Reading a binder swap by swap: an antibody Fv against an HxlR family regulator

The target is an HxlR family transcriptional regulator from Bacteria, or possibly one domain of it. Proteins of this family bind DNA and control transcription. The binder is an antibody Fv, a heavy-chain and a light-chain variable domain. Everything said here about structure and binding is computed, and nothing has been measured.

Target sequence: MNSQDTPPTIKNFAEPCPFESLLRLLLGQWTPLIIWTLQTKGELRFTELKHEVQGISGRVLTERLRQLEQHDIISRRYVAAIPPQVSYCLTDRGEELRDVLTPLNSLARRWVSEDIEKYSTQN

Starting binder: VH: EVQLQQSGAELVKPGASVKLSCKASGYTYTNLAIHWVKQRPGRGLEWIGRINFKYGIIKYNLKFKSKATLTVDKPSSTAYMQLSSLTSEDSAVYYCARLGSGPFDSGIYWGQGTTLTVSS VL: QAVVTQESALTTSPGETVTLTCRSSTGDVTILPNANWVQEKPRHLFTGLIGGTSKRLPGVPARFSGSLIGNKAALTITGAQTEDEAIYFCALRNGLIWVFGGGTKLTVL

Predicted structure:
Amino acid sequence: MNSQDTPPTIKNFAEPCPFESLLRLLLGQWTPLIIWTLQTKGELRFTELKHEVQGISGRVLTERLRQLEQHDIISRRYVAAIPPQVSYCLTDRGEELRDVLTPLNSLARRWVSEDIEKYSTQN
Amino acid sequence: EVQLQQSGAELVKPGASVKLSCKASGYTYTNLAIHWVKQRPGRGLEWIGRINFKYGIIKYNLKFKSKATLTVDKPSSTAYMQLSSLTSEDSAVYYCARLGSGPFDSGIYWGQGTTLTVSS
Amino acid sequence: QAVVTQESALTTSPGETVTLTCRSSTGDVTILPNANWVQEKPRHLFTGLIGGTSKRLPGVPARFSGSLIGNKAALTITGAQTEDEAIYFCALRNGLIWVFGGGTKLTVL
């Protein structure tokens, strides 16, 4: 008799579930746009990324990038230059968010189109 | 645990092309990336580039961009590197490698290597 | 472009402690790498030793350890064995790019 079925690990009820943990990371202000921008534009320097994510301050961008790096969503690369520059790209783990963000963007675009069409018809 | 098995030694003529393979067994949900490394005696190790299986996203060392072409075949879990316009400079041992996939596993795990000999 | 520097050769004796070092930079910037150590033995036998600067990989003998000493990554062999005679490469990750040192040939007399 093979009893290799291991019972599930008992979770600490004070800790968020895996889904909630990922949501807390992704739903911070600016965070989805940072990831989306790196996904669509590829590797970007700090100043380029700040330009693409309009309205973000340098301090907030730095904080969000450090959080994403801590979770292995992005990777930092040092670029030889004077002065030295830093660029960012998605990791292979971060690229998996493509399967989440691309459908979300498609849905958002469809809902906006539907709302615009409703207002036009009501006139 | 993902293991990497590389194709056997190749003996080819200058000017030809060769396609080396690296099969990843023990598939997981993670977007596995395969790195390729060239080793010549006295020249150390040179990173050629990497490709991920899920999206086929590639990064090349610029030195190898016109020499190497990286591809993957998802159904067979096999990564390929094609080397074109072979010269004696391309004679080397070529390794595929991957990063660790578990939490706290930041190691590099190597295939057994493929010896390529380009002989005129 | 990153430059990774290792000692070209070191000699030790069985039972001695030896430390190999690895320093990296990109232009004027010194990078503290996520260092990996790889052992190469004859017939191109590659064995990963250390990842994440200090984490011993599965199956690696306890005499191998990794650390940071100042701005360098270090591989320490405590109680060197004759079978430890090999070439040791330091690899670092800079973004998605890997950069290798030139390797240290360790001789165990």
């Amino acid at each position: 008799m093979n009893s290799q079925d291991t019972p599930p690990t008992i979770k600490n009820f004070a800790e968020p579930c895996p889904f909630e943990s990922l949501l807390r990371l992704l739903l911070g202000q600016w965070t989805p746009l940072i990831i989306w921008t790196l996904q669509t534009k590829g590797e970007l320097r700090f100043t380029e990324l700040k330009h693409e994510v309009q309205g973000i301050s340098g301090r907030v961008l730095t904080e969000r990038l450090r959080q994403l790096e801590q979770h292995d969503i992005i990777s930092r690369r040092y670029v030889a230059a004077i002065p030295p520059q830093v660029s960012y790209c998605l990791t292979d783990r971060g690229e998996e968010l493509r399967d989440v963000l691309t459908p979300l963007n498609s849905l958002a675009r469809r809902w906006v189109s539907e709302d615009i069409e409703k207002y036009s018809t009501q006139n | 645990e993902v293991q990497l098995q590389q194709s056997g030694a190749e003996l080819v003529k200058p000017g030809a092309s060769v396609k080396l393979s690296c099969k990843a067994s023990g598939y997981t949900y993670t977007n596995l990336a395969i790195h390729w490394v060239k080793q010549r005696p006295g020249r150390g190790l040179e990173w050629i580039g990497r490709i991920n299986f899920k999206y086929g996203i590639i990064k090349y060392n610029l030195k190898f961009k016109s020499k190497a072409t990286l591809t993957v075949d998802k159904p067979s879990s096999t990564a390929y590197m094609q080397l074109s316009s072979l010269t004696s400079e391309d004679s080397a041992v070529y390794y595929c490698a991957r990063l660790g996939s578990g939490p706290f596993d930041s190691g590099i795990y190597w295939g057994q290597g493929t010896t390529l000999t380009v002989s005129s | 472009q990153a430059v990774v520097t290792q000692e070209s050769a070191l000699t030790t004796s069985p039972g001695e402690t030896v430390t190999l070092t690895c320093r990296s930079s990109t232009g004027d910037v010194t990078i503290l790498p996520n260092a990996n150590w790889v052992q190469e033995k004859p017939r191109h036998l590659f064995t990963g030793l250390i990842g994440g600067t200090s984490k011993r990989l599965p199956g690696v003998p306890a005499r191998f350890s990794g650390s940071l000493i100042g701005n360098k990554a270090a591989l320490t062999i405590t109680g060197a064995q004759t079978e430890d005679e090999a070439i040791y490469f330091c690899a670092l990750r800079n973004g998605l790019i890997w950069v290798f040192g030139g390797g240290t040939k360790l001789t165990v007399l």

Residues are numbered sequentially along each chain as shown. The site has two main parts. One is a helical stretch of the target rich in acids: D92, E95, E96 and D99, with R98 among them. The other is a pair of strands that includes S75, R76, R77, Y78 and C89. In the starting model, the heavy chain covers the helix, mostly through CDR-H2, where R50 and K54 form salt bridges with D92 and D99. The light chain covers the strands, mostly through CDR-L3. This starting design is the first baseline. Each round applies its swaps to the current baseline, and a question comes before each answer.

Round 1. So if I introduce light-chain T26->A, V29->S and I31->F together, does binding go down?
Prediction: Yes, it drops a long way, and the baseline stays. All three residues sit in CDR-L1. In the baseline, I31 packs against target Y78, while T26 and V29 make no steady contact. The model of the variant is too uncertain to show what F31 does instead. Perhaps the larger ring fits poorly where isoleucine sat, but the three swaps can't be separated.

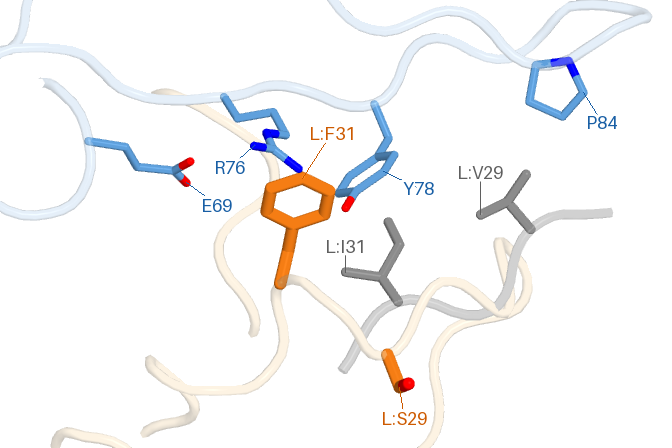
Light-chain I31->F and V29->S laid onto the earlier design's pose, old side chains gray, new ones orange, and target E69, R76, Y78 and P84 blue. In every panel, a dashed line is a polar contact in that particular model; only those that persist from model to model count as bonds in the text.

Round 2. How would binding to the target shift if the binder took on light-chain G95->D and L96->E?
Prediction: It would likely weaken, and by a lot, so the baseline stays. Both positions are in CDR-L3. G95 uses its backbone to hydrogen-bond with target S75 and with the backbone of R76, and L96 packs on C89. No dependable arrangement emerges for the variant. One inference is that a charged side chain at 96 is a poor replacement for a greasy one against C89, though either swap could be responsible.

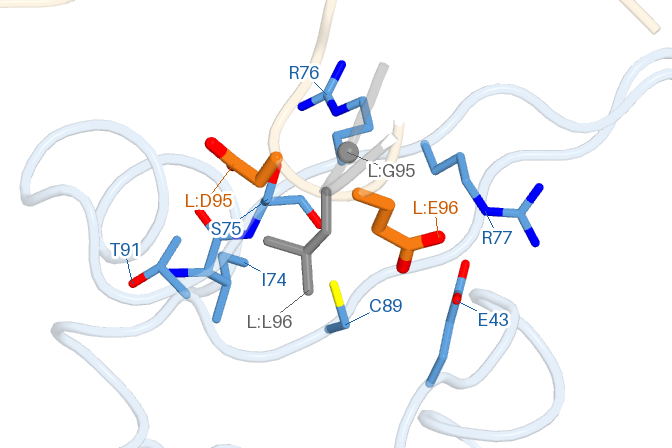
Light-chain G95->D and L96->E laid onto the earlier design's pose, with target E43, I74, S75, R76, R77, C89 and T91.

Round 3. Does combining heavy-chain N31->I with Y55->M make this binder stickier to the target?
Prediction: No, far less sticky, and the baseline stays. N31, in CDR-H1, packs on target D92 and E96. Y55, in CDR-H2, does more: it packs on E95, E96, R98 and D99, and its side chain hydrogen-bonds to D99 and to the backbone of E95. Isoleucine and methionine can't make side-chain hydrogen bonds of that kind, which plausibly hurts beside so many acids. The new contacts can't be read with confidence.

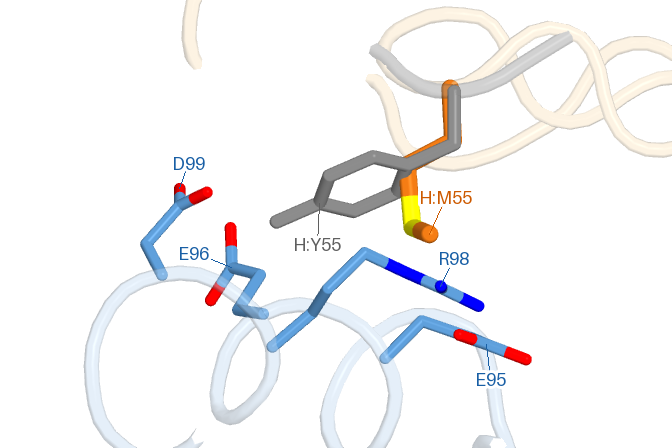
Heavy-chain Y55->M laid onto the earlier design's pose, with target E95, E96, R98 and D99.

Round 4. Tell me what heavy-chain Y55->Q, light-chain G95->L and light-chain I97->Y do, as a set, to affinity for the target.
Prediction: They lower it sharply, and the baseline stays. Y55 is the helix-facing tyrosine from the previous round. G95 offers its backbone to S75 and R76, and I97 packs on target R77. Glutamine is polar but has no aromatic ring, so it may keep only part of what tyrosine offers. With three swaps at once and no reliable model of the result, the blame can't be assigned.

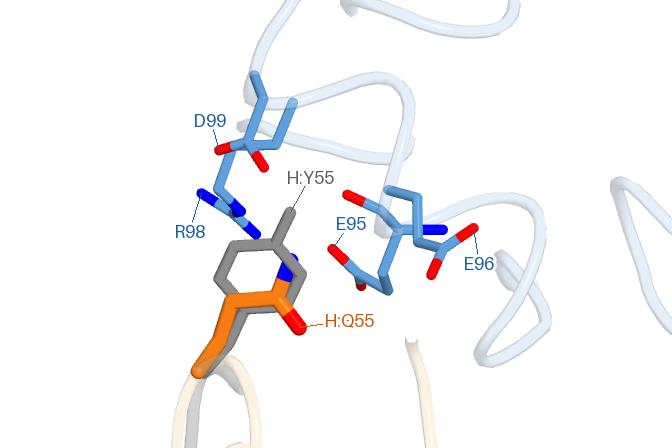
Heavy-chain Y55->Q laid onto the earlier design's pose, with target E95, E96, R98 and D99.

Round 5. What happens to affinity for the target when light-chain G95->D and L96->D are introduced into the binder?
Prediction: Affinity falls steeply, and the baseline stays. This pair resembles round 2, with a shorter acid at 96. The baseline again has G95 bonding through its backbone to S75 and R76, and L96 packing on C89. Glycine has no side chain, so anything larger at 95 may crowd those backbone contacts. That is an inference, since the variant's own contacts are unclear.

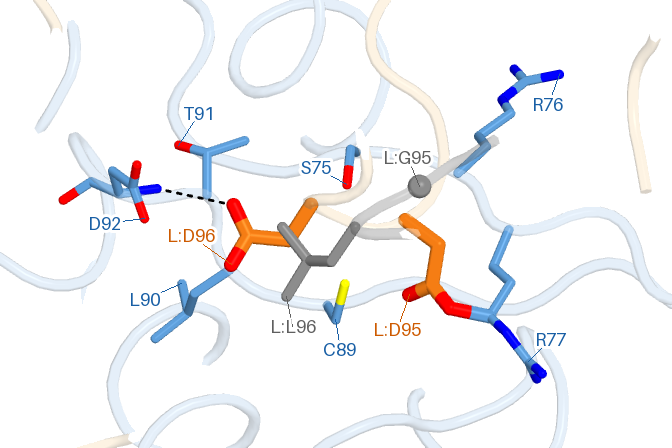
Light-chain G95->D and L96->D, with target S75, R76, R77, C89, L90, T91 and D92.

Round 6. So if I introduce heavy-chain Y55->L with light-chain V29->A and L96->V, does binding go down?
Prediction: Yes, it drops heavily, and the baseline stays. Y55 loses both its ring and its hydroxyl, the features behind its packing on the helix and its hydrogen bonds to D99 and E95. L96->V keeps a greasy side chain near C89 but a smaller one, and V29 has no steady contact to lose. The loss of tyrosine's chemistry is a reasonable suspect, not a proven one, because the model gives no firm placement.

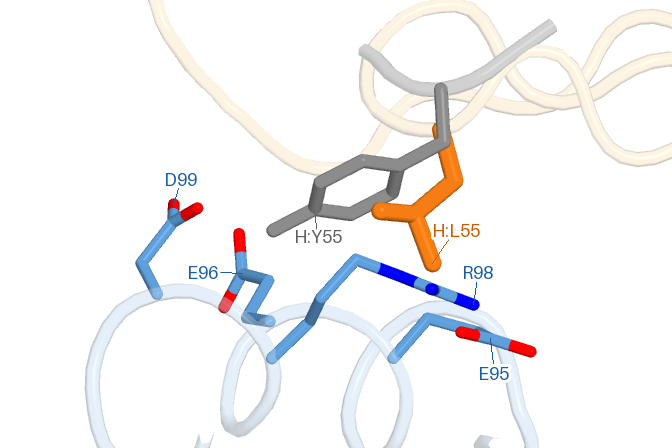
Heavy-chain Y55->L laid onto the earlier design's pose, with target E95, E96, R98 and D99.

Round 7. How would binding to the target shift if the binder took on heavy-chain N52->H and light-chain N94->F?
Prediction: It would probably weaken greatly, so the baseline stays. N52, in CDR-H2, hydrogen-bonds to target D92. N94, in CDR-L3, packs on R77, and its side chain hydrogen-bonds to the backbone of Y78. Phenylalanine has no polar group to replace that last bond, which may be part of the cost. The effect of histidine can't be separated from it, and the variant's contacts stay unresolved.

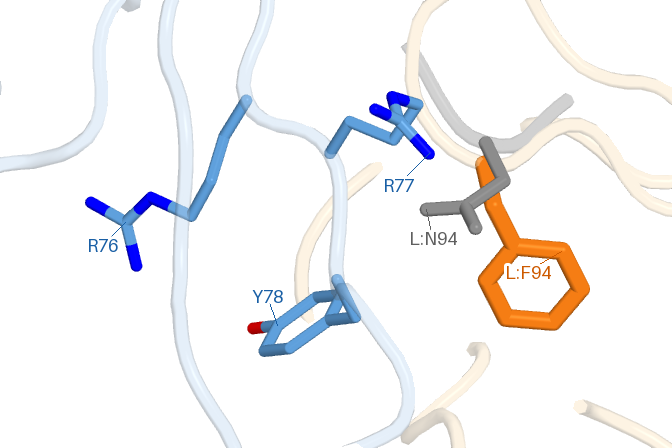
Light-chain N94->F laid onto the earlier design's pose, with target R76, R77 and Y78.

Round 8. Does pairing heavy-chain Y55->W with light-chain T26->R make this binder stickier to the target?
Prediction: No, much less sticky, and the baseline stays. Tryptophan is aromatic like tyrosine, but it is bulkier and has no hydroxyl. Being aromatic may therefore not be enough at 55, where the baseline tyrosine both packs on the helix and hydrogen-bonds to D99 and E95. T26 makes no steady contact, yet a new positive charge there could matter too. No trustworthy model is available to decide.

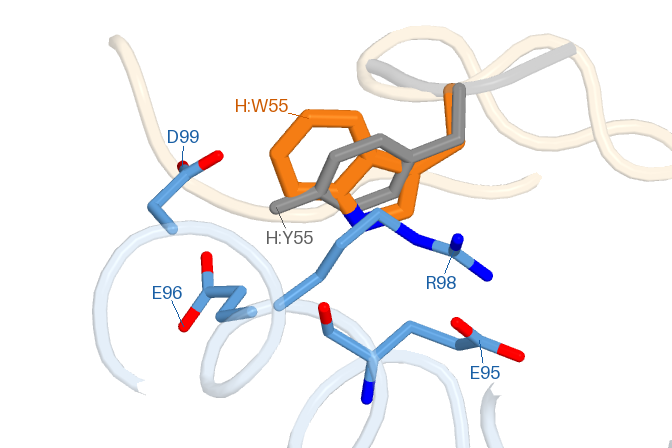
Heavy-chain Y55->W laid onto the earlier design's pose, with target E95, E96, R98 and D99.

Round 9. Tell me what heavy-chain R50->Y, light-chain T26->Y and light-chain N94->D do together to affinity for the target.
Prediction: They lower it by a wide margin, and the baseline stays. Heavy-chain R50 forms a salt bridge with target D92, and tyrosine carries no positive charge to maintain it. N94 packs on R77 and bonds to the backbone of Y78, while T26 has no steady contact. Losing the charge pair is a sensible partial explanation, but the swaps come as a group and the new interface can't be pinned down.

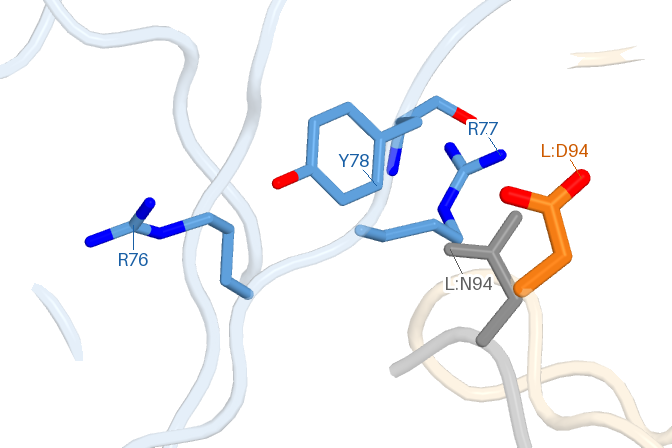
Light-chain N94->D laid onto the earlier design's pose, with target R76, R77 and Y78.

Round 10. What happens to affinity for the target when heavy-chain G102->S and light-chain I97->F are introduced into the binder?
Prediction: Affinity rises, and this design becomes the new baseline. At light-chain 97, phenylalanine packs on target R77 just as isoleucine did. An aromatic ring can sit favorably against a positively charged arginine, which may help. Position 102, in CDR-H3, has no steady contact before or after. Heavy-chain Y55 loses its hydrogen bond to the backbone of E95, so the gain comes despite a loss elsewhere, and neither swap can claim it alone.

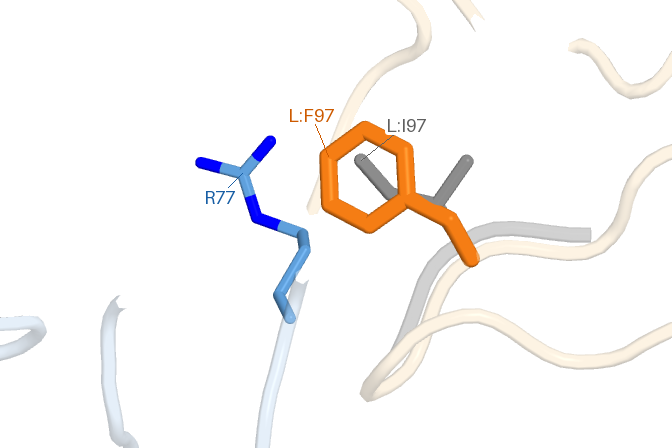
Light-chain I97->F, with target R77.

Round 11. So if I introduce heavy-chain A33->V and S106->Y, does binding go down?
Prediction: No, it holds about steady, and the round 10 design stays as the baseline. A33, in CDR-H1, only grazes target D92, and the larger valine packs on it. Meanwhile heavy-chain N31 stops packing on D92. One contact may simply offset the other. Position 106, in CDR-H3, has no steady contact either way.

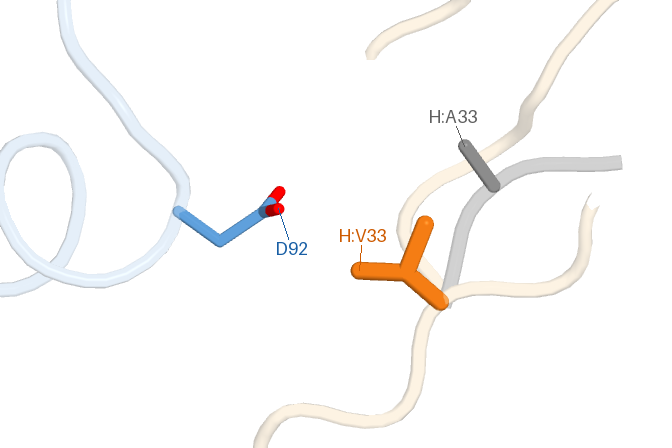
Heavy-chain A33->V, with target D92.

Round 12. How would binding to the target shift if the binder took on heavy-chain N52->H and I57->N?
Prediction: It would likely weaken severely, so the baseline stays. Here the new contacts are visible. H52 packs on D92 where N52 hydrogen-bonded to it, and N57 hydrogen-bonds to E95 where I57 packed on it. Light-chain R93 even gains a salt bridge with target D72. Against that, heavy-chain Y55 no longer packs on D99, and light-chain L32 no longer packs on Y78. These losses may contribute, but the contacts alone don't explain so large a fall.

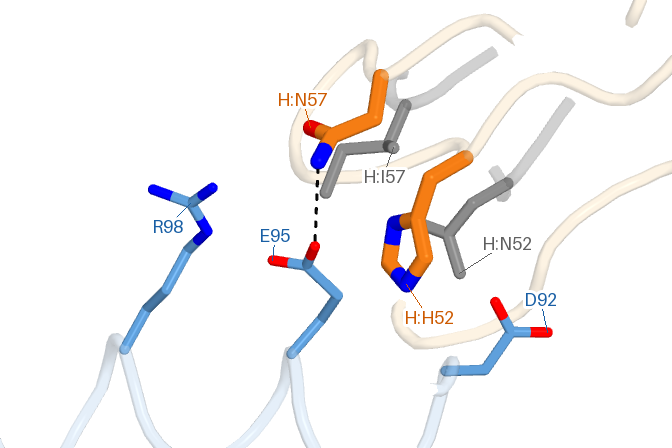
Heavy-chain I57->N and N52->H, with target D92, E95 and R98.

Round 13. Does adding heavy-chain A33->V, light-chain L32->A and light-chain K55->N make this binder stickier to the target?
Prediction: Yes, stickier, and this design becomes the new baseline. V33 packs on D92 again. A32 gives up the packing on Y78 that L32 had, and position 55, in CDR-L2, has no steady contact before or after. The binder also shifts on the target, and heavy-chain P103 and F104 now pack on target I10, with F104 reaching K11 too. That added nonpolar contact with I10 may explain the gain, but which swap brings the shift is unknown.

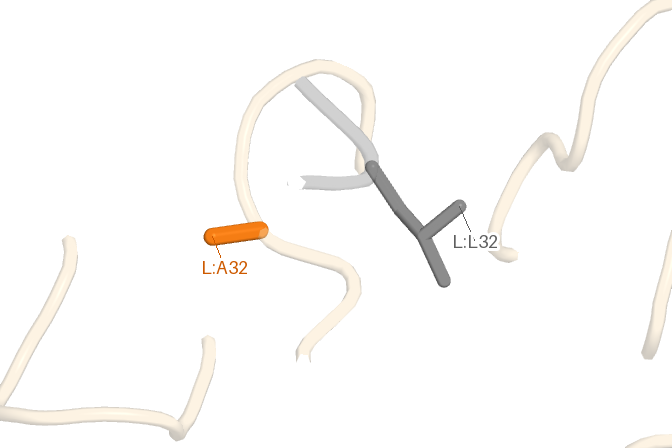
Light-chain L32->A, with the old binder laid onto the new pose; no target residue is close enough to be drawn.

Round 14. Tell me what heavy-chain S102->G, heavy-chain P103->F and light-chain F97->I do in combination to affinity for the target.
Prediction: They lower it drastically, and the round 13 design stays as the baseline. P103 packs on target I10, D72 and R93; F103 packs on F13 and R93 instead. I97 loses the contact with R77, and S102 had only a slight touch on R93 to give up. The pose moves again: heavy-chain F104 lets go of K11 and N12, and Y55 of D99. Light-chain R93 gains a salt bridge with D72, which evidently doesn't compensate. The broad loss of contacts fits the fall, without singling out a swap.

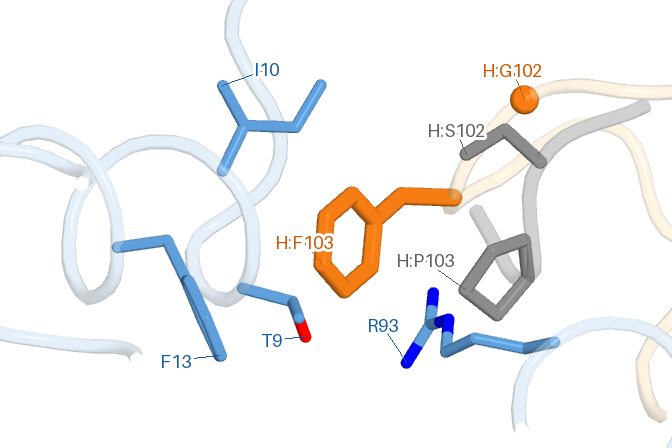
Heavy-chain P103->F and S102->G, with the old binder laid onto the new pose and target T9, I10, F13 and R93.

The best design overall is the one from round 13. It is predicted to bind far better than the start, though its modelled interface is only moderately certain. It carries heavy-chain A33->V and G102->S, and light-chain L32->A, K55->N and I97->F.

Final binder: VH: EVQLQQSGAELVKPGASVKLSCKASGYTYTNLVIHWVKQRPGRGLEWIGRINFKYGIIKYNLKFKSKATLTVDKPSSTAYMQLSSLTSEDSAVYYCARLGSSPFDSGIYWGQGTTLTVSS VL: QAVVTQESALTTSPGETVTLTCRSSTGDVTIAPNANWVQEKPRHLFTGLIGGTSNRLPGVPARFSGSLIGNKAALTITGAQTEDEAIYFCALRNGLFWVFGGGTKLTVL

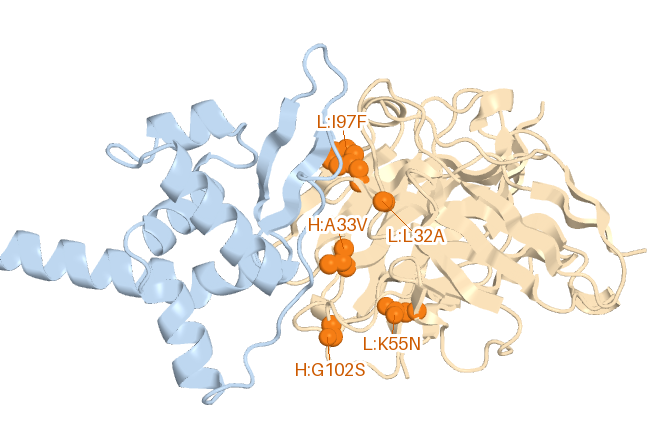
The whole final complex, target pale blue and binder pale orange, with the side chains that differ from the start as orange spheres.

What does this target want from a binder? On the acidic helix, the predictions favor positive and polar heavy-chain side chains: R50 and N52 facing D92, K54 facing D99, and above all Y55. Methionine, glutamine, leucine and tryptophan at 55 all come with large predicted losses, though always alongside other swaps. K54 is never varied, so its value is inferred from its salt bridge. At 33, valine is compatible with the better designs, but its own effect is not isolated.

On the strands, the predictions favor keeping light-chain G95 free of any side chain, N94 as asparagine, and L96 as leucine, with acids there best avoided. At 97, phenylalanine against R77 appears in the better designs, while tyrosine appears only in a poor combination. Near the target's I10, nonpolar P103 and F104 in CDR-H3 look useful, and enlarging P103 looks risky. Since every round mixes swaps, these are leanings to test one at a time, not settled rules.